# Editing a nanobody against a Microbulbifer lysozyme inhibitor

The target is the membrane-bound lysozyme inhibitor of c-type lysozyme from Microbulbifer.

Target sequence: MRSLSFFSMLLGIGLIQACTMSAVPSKYQGHWAGDQESCSVSSSADSMTLASDRVLFTESSGQLMSSSQSDGNLHLIFNMQGEGETWRSEEVYSLNSGGQVLVRYTKNSTFKYFRCN

Starting nanobody, numbered sequentially along the chain: QVQLQESGGGLVQAGGSLRLSCAASGTIDYGYRTGWYRQAPGKEREFVATISRSGRAKYADSVKGRFTISRDNAKNTVYLQMNSLKPEDTAVYYCAVKSFEQGIPIYWGQGTQVTVSS

Predicted complex (target, then binder):
């Protein structure tokens, strides 16, 4: 076994840049729902879970690829998957001063969520 | 905002066939499903079939093998071929668009009546 294969495996870690980039800021993280009834149902429609490195919906999920803040809003890029499809989603999040209301802007839709306790 | 227009409903005898069409006013992108829900008198609206932009279909167990959903992206149109129709298929059929991110549809058509006589 040549030492070149050892460093070649380390160079394959050039994908490190994708693994170390960003996180969702903690004030945006949590369980969010479109109404209070959806907060009480674990598989509820209109619910969203934002974690540090991913987003979860009823029928889809996404791995965080980018997180940045601009003009008081949060800009997230996810690699999304669901039901055998994958797509990229570029999203903007606006959080009210109390941290209880979150507006999510996507290419085709705007969603208003309330924080679940 | 996408508008959905159903057509192709009607009266048919048991064992017969109908083809429903749903024309969308614009493109339905990846991450969305377009499909059909139905509501029989006195019952709640139920899922029938959906298809994604990539062509991946889902069916309710009650219609598998009898119904086929398909799409024509150039026409922004989704079709439901209904074969071997039964009286219990009698309902108003609604075209609907659902995102993978939400559990319920976000756009609905007005509905088209399908009546299957015995």
């Amino acid at each position: 076994m040549r030492s070149l294969s050892f460093f070649s495996m380390l160079l394959g870690i050039g994908l490190i840049q994708a693994c170390t980039m960003s996180a969702v800021p903690s004030k945006y993280q949590g369980h969010w729902a479109g109404d209070q009834e959806s907060c009480s149902v674990s598989s509820s429609a209109d619910s969203m879970t934002l974690a540090s490195d991913r987003v979860l919906f009823t029928e889809s999920s996404g791995q965080l690829m980018s997180s940045s803040q601009s003009d008081g809003n949060l800009h997230l890029i996810f690699n999304m998957q669901g039901e055998g499809e994958t797509w990229r989603s570029e999203e903007v999040y606006s959080l009210n001063s109390g941290g209880q209301v979150l507006v999510r802007y996507t290419k085709n839709s705007t969603f208003k969520y309330f924080r679940c306790n | 905002q996408v508008q959905l227009q159903e057509s192709g409903g009607g009266l048919v005898q048991a064992g017969g066939s109908l083809r429903l069409s749903c024309a969308a006013s614009g493109t339905i992108d990846y991450g969305y499903r377009t499909g059909w829900y139905r509501q029989a008198p006195g019952k709640e609206r139920e899922f029938v079939a959906t298809i994604s932009r990539s062509g991946r279909a889902k069916y309710a167990d009650s219609v598998k093998g009898r119904f086929t959903i398909s799409r024509d992206n150039a026409k922004n149109t989704v079709y439901l071929q209904m074969n071997s129709l039964k009286p219990e298929d009698t309902a108003v059929y609604y075209c609907a668009v659902k995102s993978f991110e939400q559990g319920i549809p976000i756009y609905w058509g007005q509905g088209t009546q399908v009546t299957v006589s015995s």

Every structure and outcome here comes from computation, and no affinity has been measured.

## The three binding loops

Trial 1 makes Tyr30Ile in the nanobody's CDR1 and Phe100Asn/Glu101Val in CDR3. The starting design, which is the current lead, has no reliable placement on the target, so its residues have no assignable contacts. The edits are predicted to weaken binding. They remove two aromatic rings and a charge, but the variant is also unplaced, leaving the cause unknown.

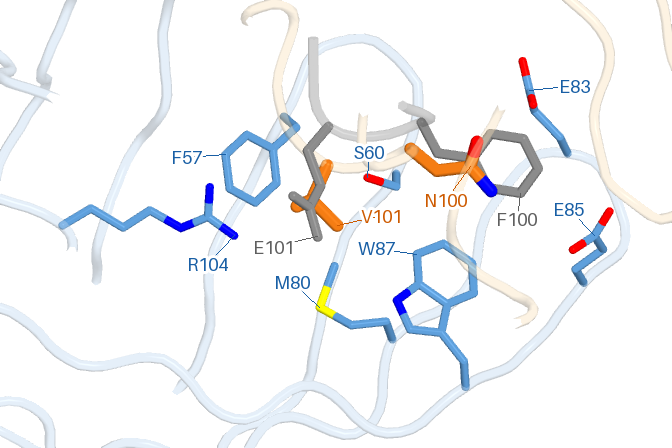
Phe100Asn/Glu101Val with target Phe57, Trp87 and Arg104; old side chains are gray, new ones orange and target residues blue. These views use one predicted model apiece and draw its polar contacts as dashes; the text counts only contacts that most of the models share.

Trial 2, Asp29Thr/Gly31Val, puts two β-branched residues into CDR1. The variant is predicted to bind worse. Valine restricts a backbone that glycine leaves flexible, though there is no trustworthy pose to test that explanation.

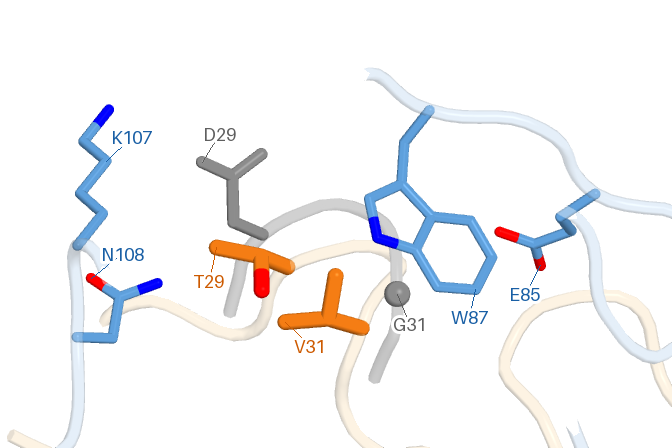
Asp29Thr/Gly31Val with target Glu85, Trp87, Lys107 and Asn108.

Trial 3 adds positive charge to CDR2 and CDR3 with Ser52Arg/Gln102Lys. This is predicted to destabilize the complex, and the placement stays uncertain.

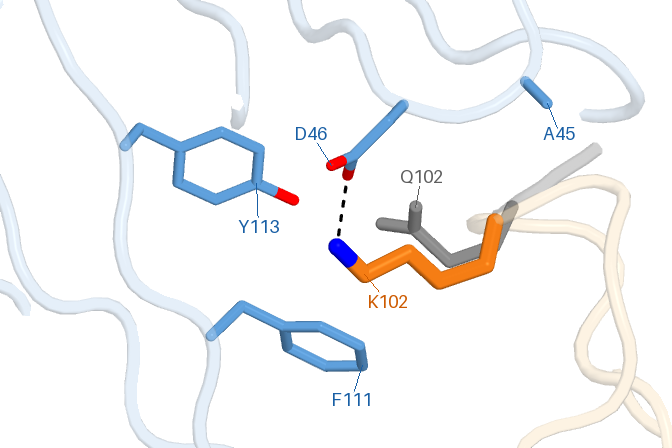
Gln102Lys with target Ala45, Asp46, Phe111 and Tyr113.

Trial 4, Asp29Pro/Glu101Ile, makes two acidic positions nonpolar. Predicted binding weakens, with no dependable contacts to say why.

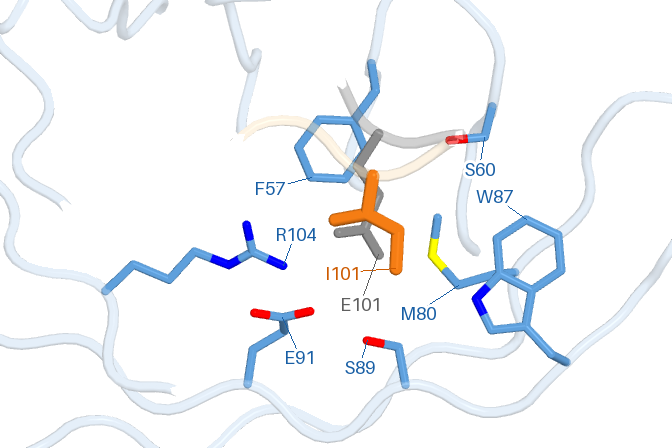
Glu101Ile with target Phe57, Trp87, Glu91 and Arg104.

Trial 5 combines Gly31Val with Phe100Tyr, which adds a hydroxyl to a CDR3 ring. The pair is predicted to bind worse and remains unplaced.

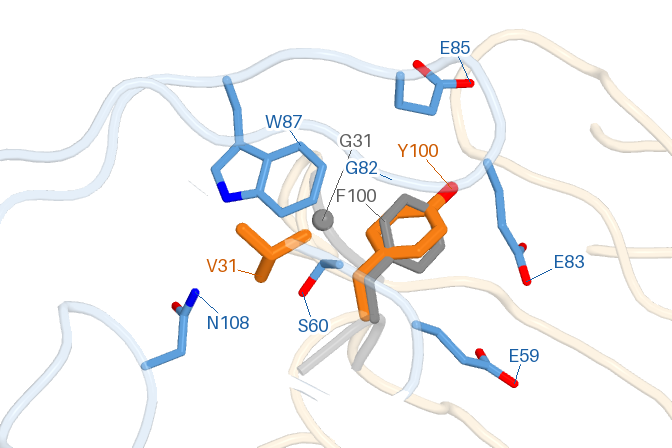
Gly31Val/Phe100Tyr with target Glu59, Glu83, Glu85 and Trp87.

Trial 6, Phe100Glu/Gln102Val, trades that ring for an acid and a nearby amide for a small hydrophobe. The edits are predicted to weaken binding, again without a clear pose.

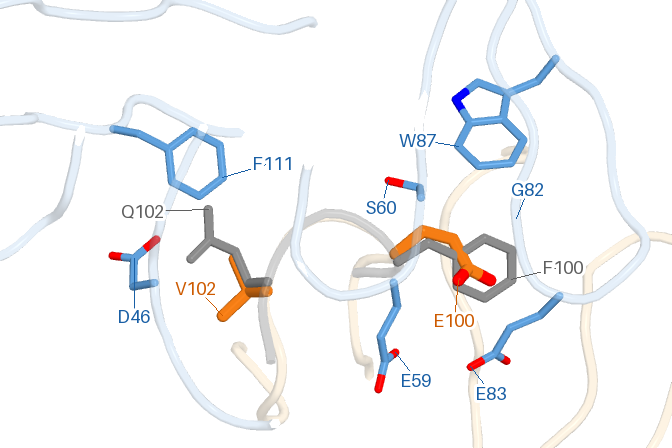
Phe100Glu/Gln102Val with target Asp46, Glu59, Trp87 and Phe111.

Trial 7, Tyr30Phe/Gly103Glu, removes a hydroxyl from CDR1 and adds an acid to CDR3. Predicted binding is essentially unchanged and the pose unresolved, so neither edit is kept.

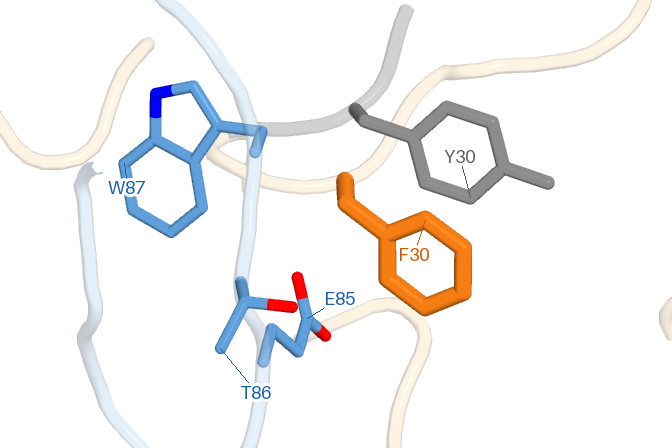
Tyr30Phe with target Glu85, Thr86 and Trp87.

Trial 8 places a bulky ring in CDR2 with Ser54Phe. It is predicted to destabilize the complex, for reasons the uncertain structure cannot show.

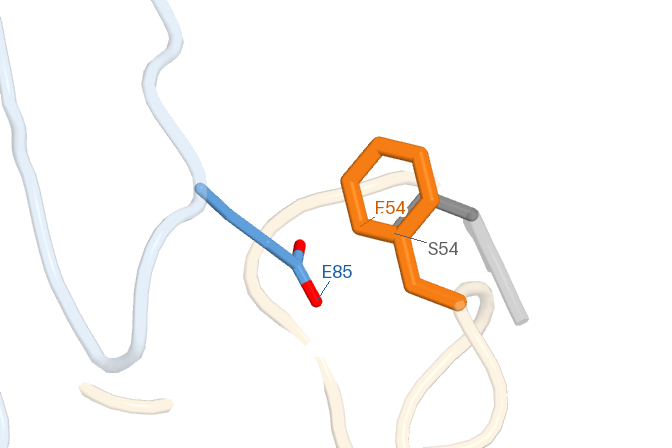
Ser54Phe with target Glu85.

Trial 9, Gln102His/Gly103Pro, alters two CDR3 neighbors that likewise have no established contacts. The variant is predicted to bind far better and becomes the current lead, now with a defined pose. Binder His102 hydrogen-bonds to target Asp46 and rests against target Phe111, while binder Pro103 lies on target Ala45 and Asp46. Histidine offers both a polar group and a flat ring, and proline may stiffen the loop that presents it, but their contributions cannot be separated.

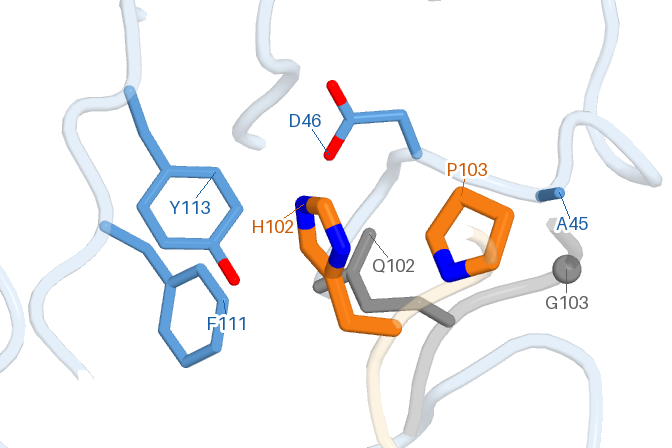
Gln102His/Gly103Pro with target Ala45, Asp46, Phe111 and Tyr113.

## Around target Glu59, Glu83 and Glu85

Trial 10 is Asp29Glu/Ser52Tyr/Phe100Met. In the current lead, Asp29 has no stable partner and Ser52 hydrogen-bonds to target Glu85. Phe100 packs against target Glu83, Glu85 and Trp87, with a backbone hydrogen bond to target Ser60. The edits are predicted to strengthen binding, and all three carry forward.

The longer Glu29 forms a salt bridge with target Lys107. Tyr52 hydrogen-bonds to target Glu59 and leans on target Glu83, while Met100 keeps the old contacts and adds target Glu59 and Gly82. Binder Arg53 and Arg56 now pair with target Glu85 and Glu83 respectively, as binder Arg33 leaves target Glu83 and binder Ser54 loses its bonds to target Glu85. Better charge pairing plausibly helps, although no one edit can take the credit.

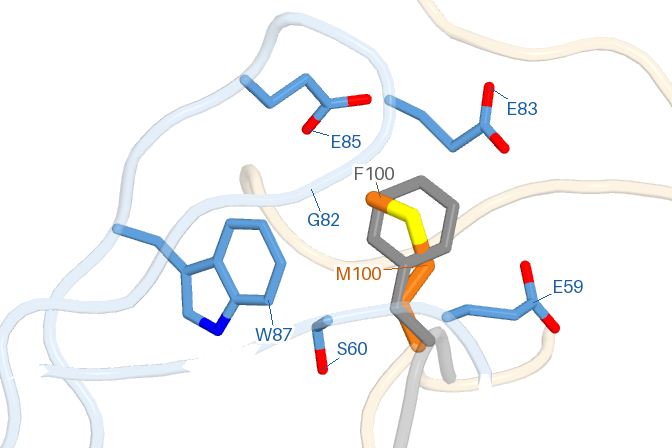
Phe100Met with target Glu59, Ser60, Gly82, Glu83, Glu85 and Trp87.

Trial 11, Arg33Tyr, replaces a CDR1 residue that now forms a salt bridge with target Glu59. This single edit is predicted to stabilize the complex and joins the current lead. Tyr33 both hydrogen-bonds to that glutamate and packs against it. Binder Lys98 loses its own bridge to target Glu59, and binder Met100 loses touch with target Glu85. A close-fitting ring with a hydroxyl seems to suit this spot better than a flexible positive charge.

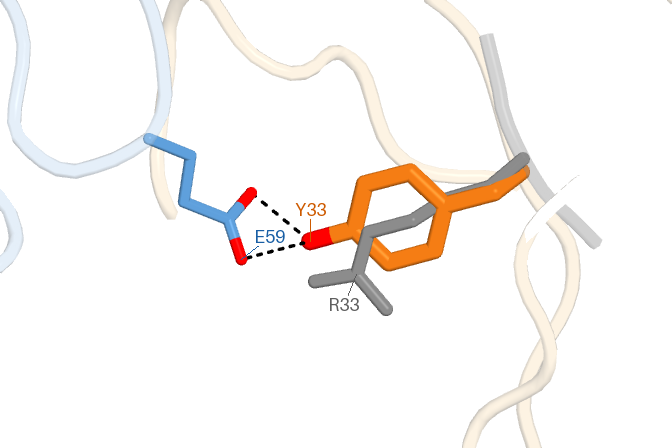
Arg33Tyr with target Glu59.

Trial 12 is Tyr30Lys/Tyr52Lys/Met100Leu. Tyr30 rests on target Glu85, and Tyr52 hydrogen-bonds to target Glu59 and contacts target Glu83. Met100 lies against target Glu59, Gly82, Glu83 and Trp87. The variant is predicted to bind worse. Lys30 only grazes the surface and Leu100 loses target Gly82, although Lys52 gains a salt bridge to target Glu59. Lost packing may outweigh that bridge, so positive charge is no automatic gain on an acidic patch.

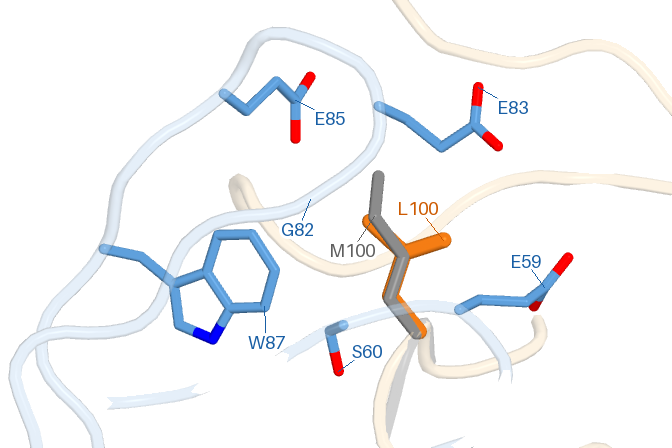
Met100Leu with target Glu59, Gly82, Glu83 and Trp87.

## Around target Arg104 and Asn108

Trial 13 is Lys58Arg/Glu101Tyr. Lys58, in CDR2, just brushes target Glu83. Glu101 forms a salt bridge and a backbone hydrogen bond with target Arg104, hydrogen-bonds to target Trp87 and Ser89, and packs against target Phe57 and Met80, close to the like charge of target Glu91. Together the edits are predicted to weaken binding.

Arg58 remains peripheral. Tyr101 keeps the bonds to target Trp87 and Ser89 and packs against target Arg104, but cannot form a salt bridge. That loss is a likely cause, though binder Tyr32 and Tyr52 also lose hydrogen bonds, to target Asn108 and Glu59 respectively.

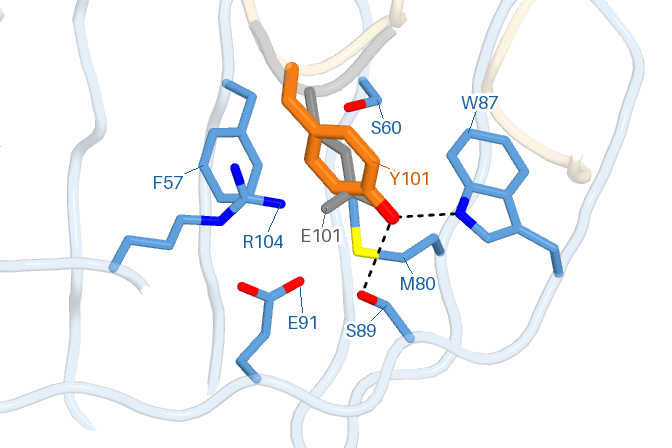
Glu101Tyr with target Phe57, Trp87, Ser89, Glu91 and Arg104.

Trial 14, Tyr30Leu/Tyr32Gln, replaces the CDR1 ring on target Glu85 and the one that hydrogen-bonds to target Asn108. Predicted binding hardly moves, and the current lead stays. Both new side chains make only glancing contact, suggesting that these tyrosines contribute little.

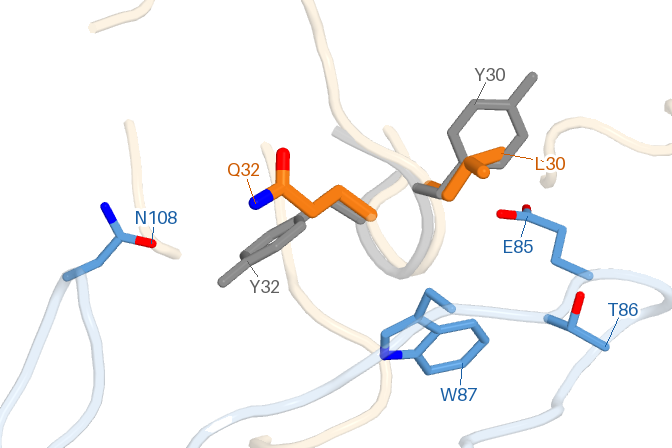
Tyr30Leu/Tyr32Gln with target Glu85, Thr86, Trp87 and Asn108.

## CDR3 and its neighbors

Trial 15 is Met100Phe/Glu101Asp. Met100 lies between target Trp87 and the acidic loops, and Glu101 holds target Arg104 while bonding to target Trp87 and Ser89. The pair is predicted to strengthen binding and enters the current lead.

The restored Phe100 keeps methionine's contacts and adds packing against target Ser60 and Glu85. The shorter Asp101 gives up the hydrogen bonds but retains the salt bridge and the contact with target Phe57. Binder Lys98 regains its bridge to target Glu59, while binder Tyr52 loses its bond there. Broader packing with the charge pair intact may explain the gain, though neither edit is tested alone.

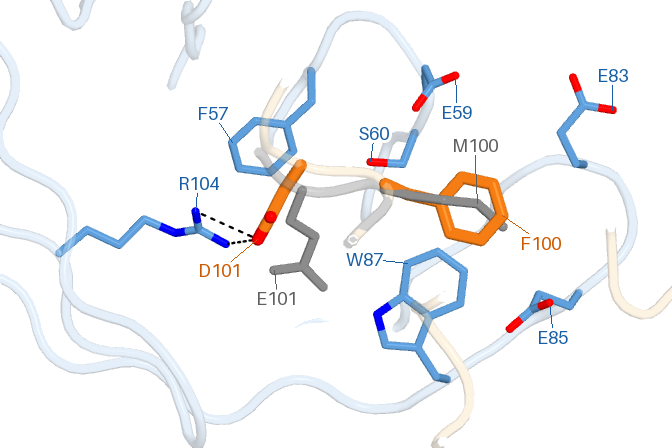
Met100Phe/Glu101Asp with target Phe57, Glu59, Glu85, Trp87 and Arg104.

Trial 16, Asp101Glu/His102Gln, changes the partner of target Arg104 and the histidine that touches target Asp46 and Phe111. It is predicted to destabilize the complex severely. Glu101 recovers its earlier contacts, while Gln102 still meets target Phe111 but makes no bond to target Asp46. Several CDR1 contacts also disappear. Since Glu101 was present in earlier well-placed designs, losing the histidine is the likelier cause, though this remains an inference.

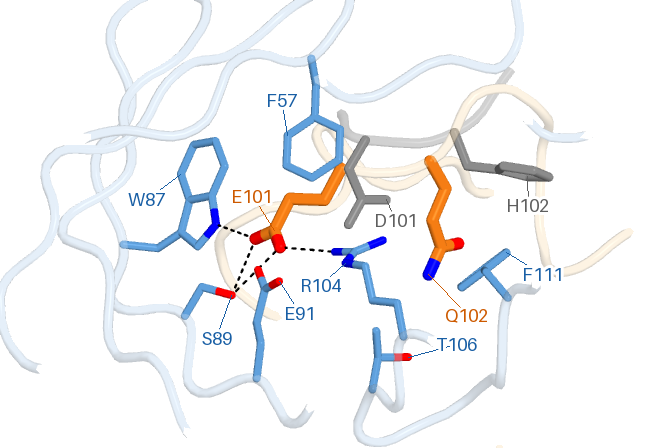
Asp101Glu/His102Gln with target Phe57, Trp87, Arg104 and Phe111.

Trial 17 is Glu29Tyr/Tyr32Leu/Asp101Trp. Glu29 pairs with target Lys107, both it and Tyr32 hydrogen-bond to target Asn108, and Asp101 pairs with target Arg104. The variant is predicted to bind far worse and no longer has a reliable pose. Removing both acids while forcing a large ring into position 101 could account for this, but no new contacts can be read.

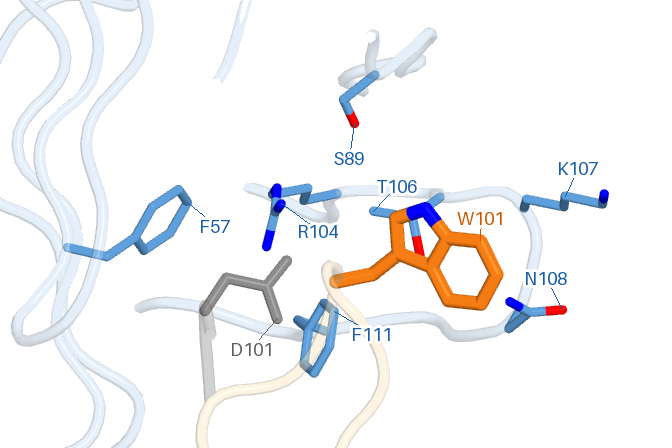
Asp101Trp, overlaid on the current lead's pose, with target Phe57, Ser89, Arg104 and Phe111.

## The assembled interface

The best design comes from trial 15 and is predicted to bind far better than the start, with a confidently modelled interface. It carries Asp29Glu/Arg33Tyr/Ser52Tyr/Glu101Asp/Gln102His/Gly103Pro.

Final sequence: QVQLQESGGGLVQAGGSLRLSCAASGTIEYGYYTGWYRQAPGKEREFVATIYRSGRAKYADSVKGRFTISRDNAKNTVYLQMNSLKPEDTAVYYCAVKSFDHPIPIYWGQGTQVTVSS

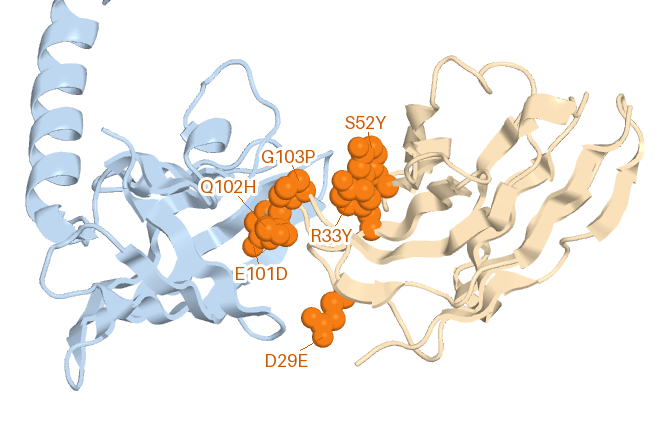
The whole final complex, with the target pale blue, the binder pale orange and side chains that differ from the start as orange spheres.

The predictions favor an interface built around binder positions 100 to 103. They favor a broad hydrophobic side chain such as phenylalanine at 100 against target Trp87 and the acidic loops, and an acid at 101 facing target Arg104. Histidine followed by proline at 102 and 103 suits the surface formed by target Ala45, Asp46 and Phe111.

Around that core, the favored binder has Tyr33 on target Glu59, Tyr52 on target Glu83 and Glu29 reaching target Lys107. Its original Arg53, Arg56 and Lys98 pair with target Glu85, Glu83 and Glu59 respectively, while binder positions 30 and 32 appear more tolerant. Mostly on the evidence of combined edits, the predictions argue against losing His102, putting a bulky neutral ring at 101, or trading well-packed tyrosines for lysines simply because the target is acidic there.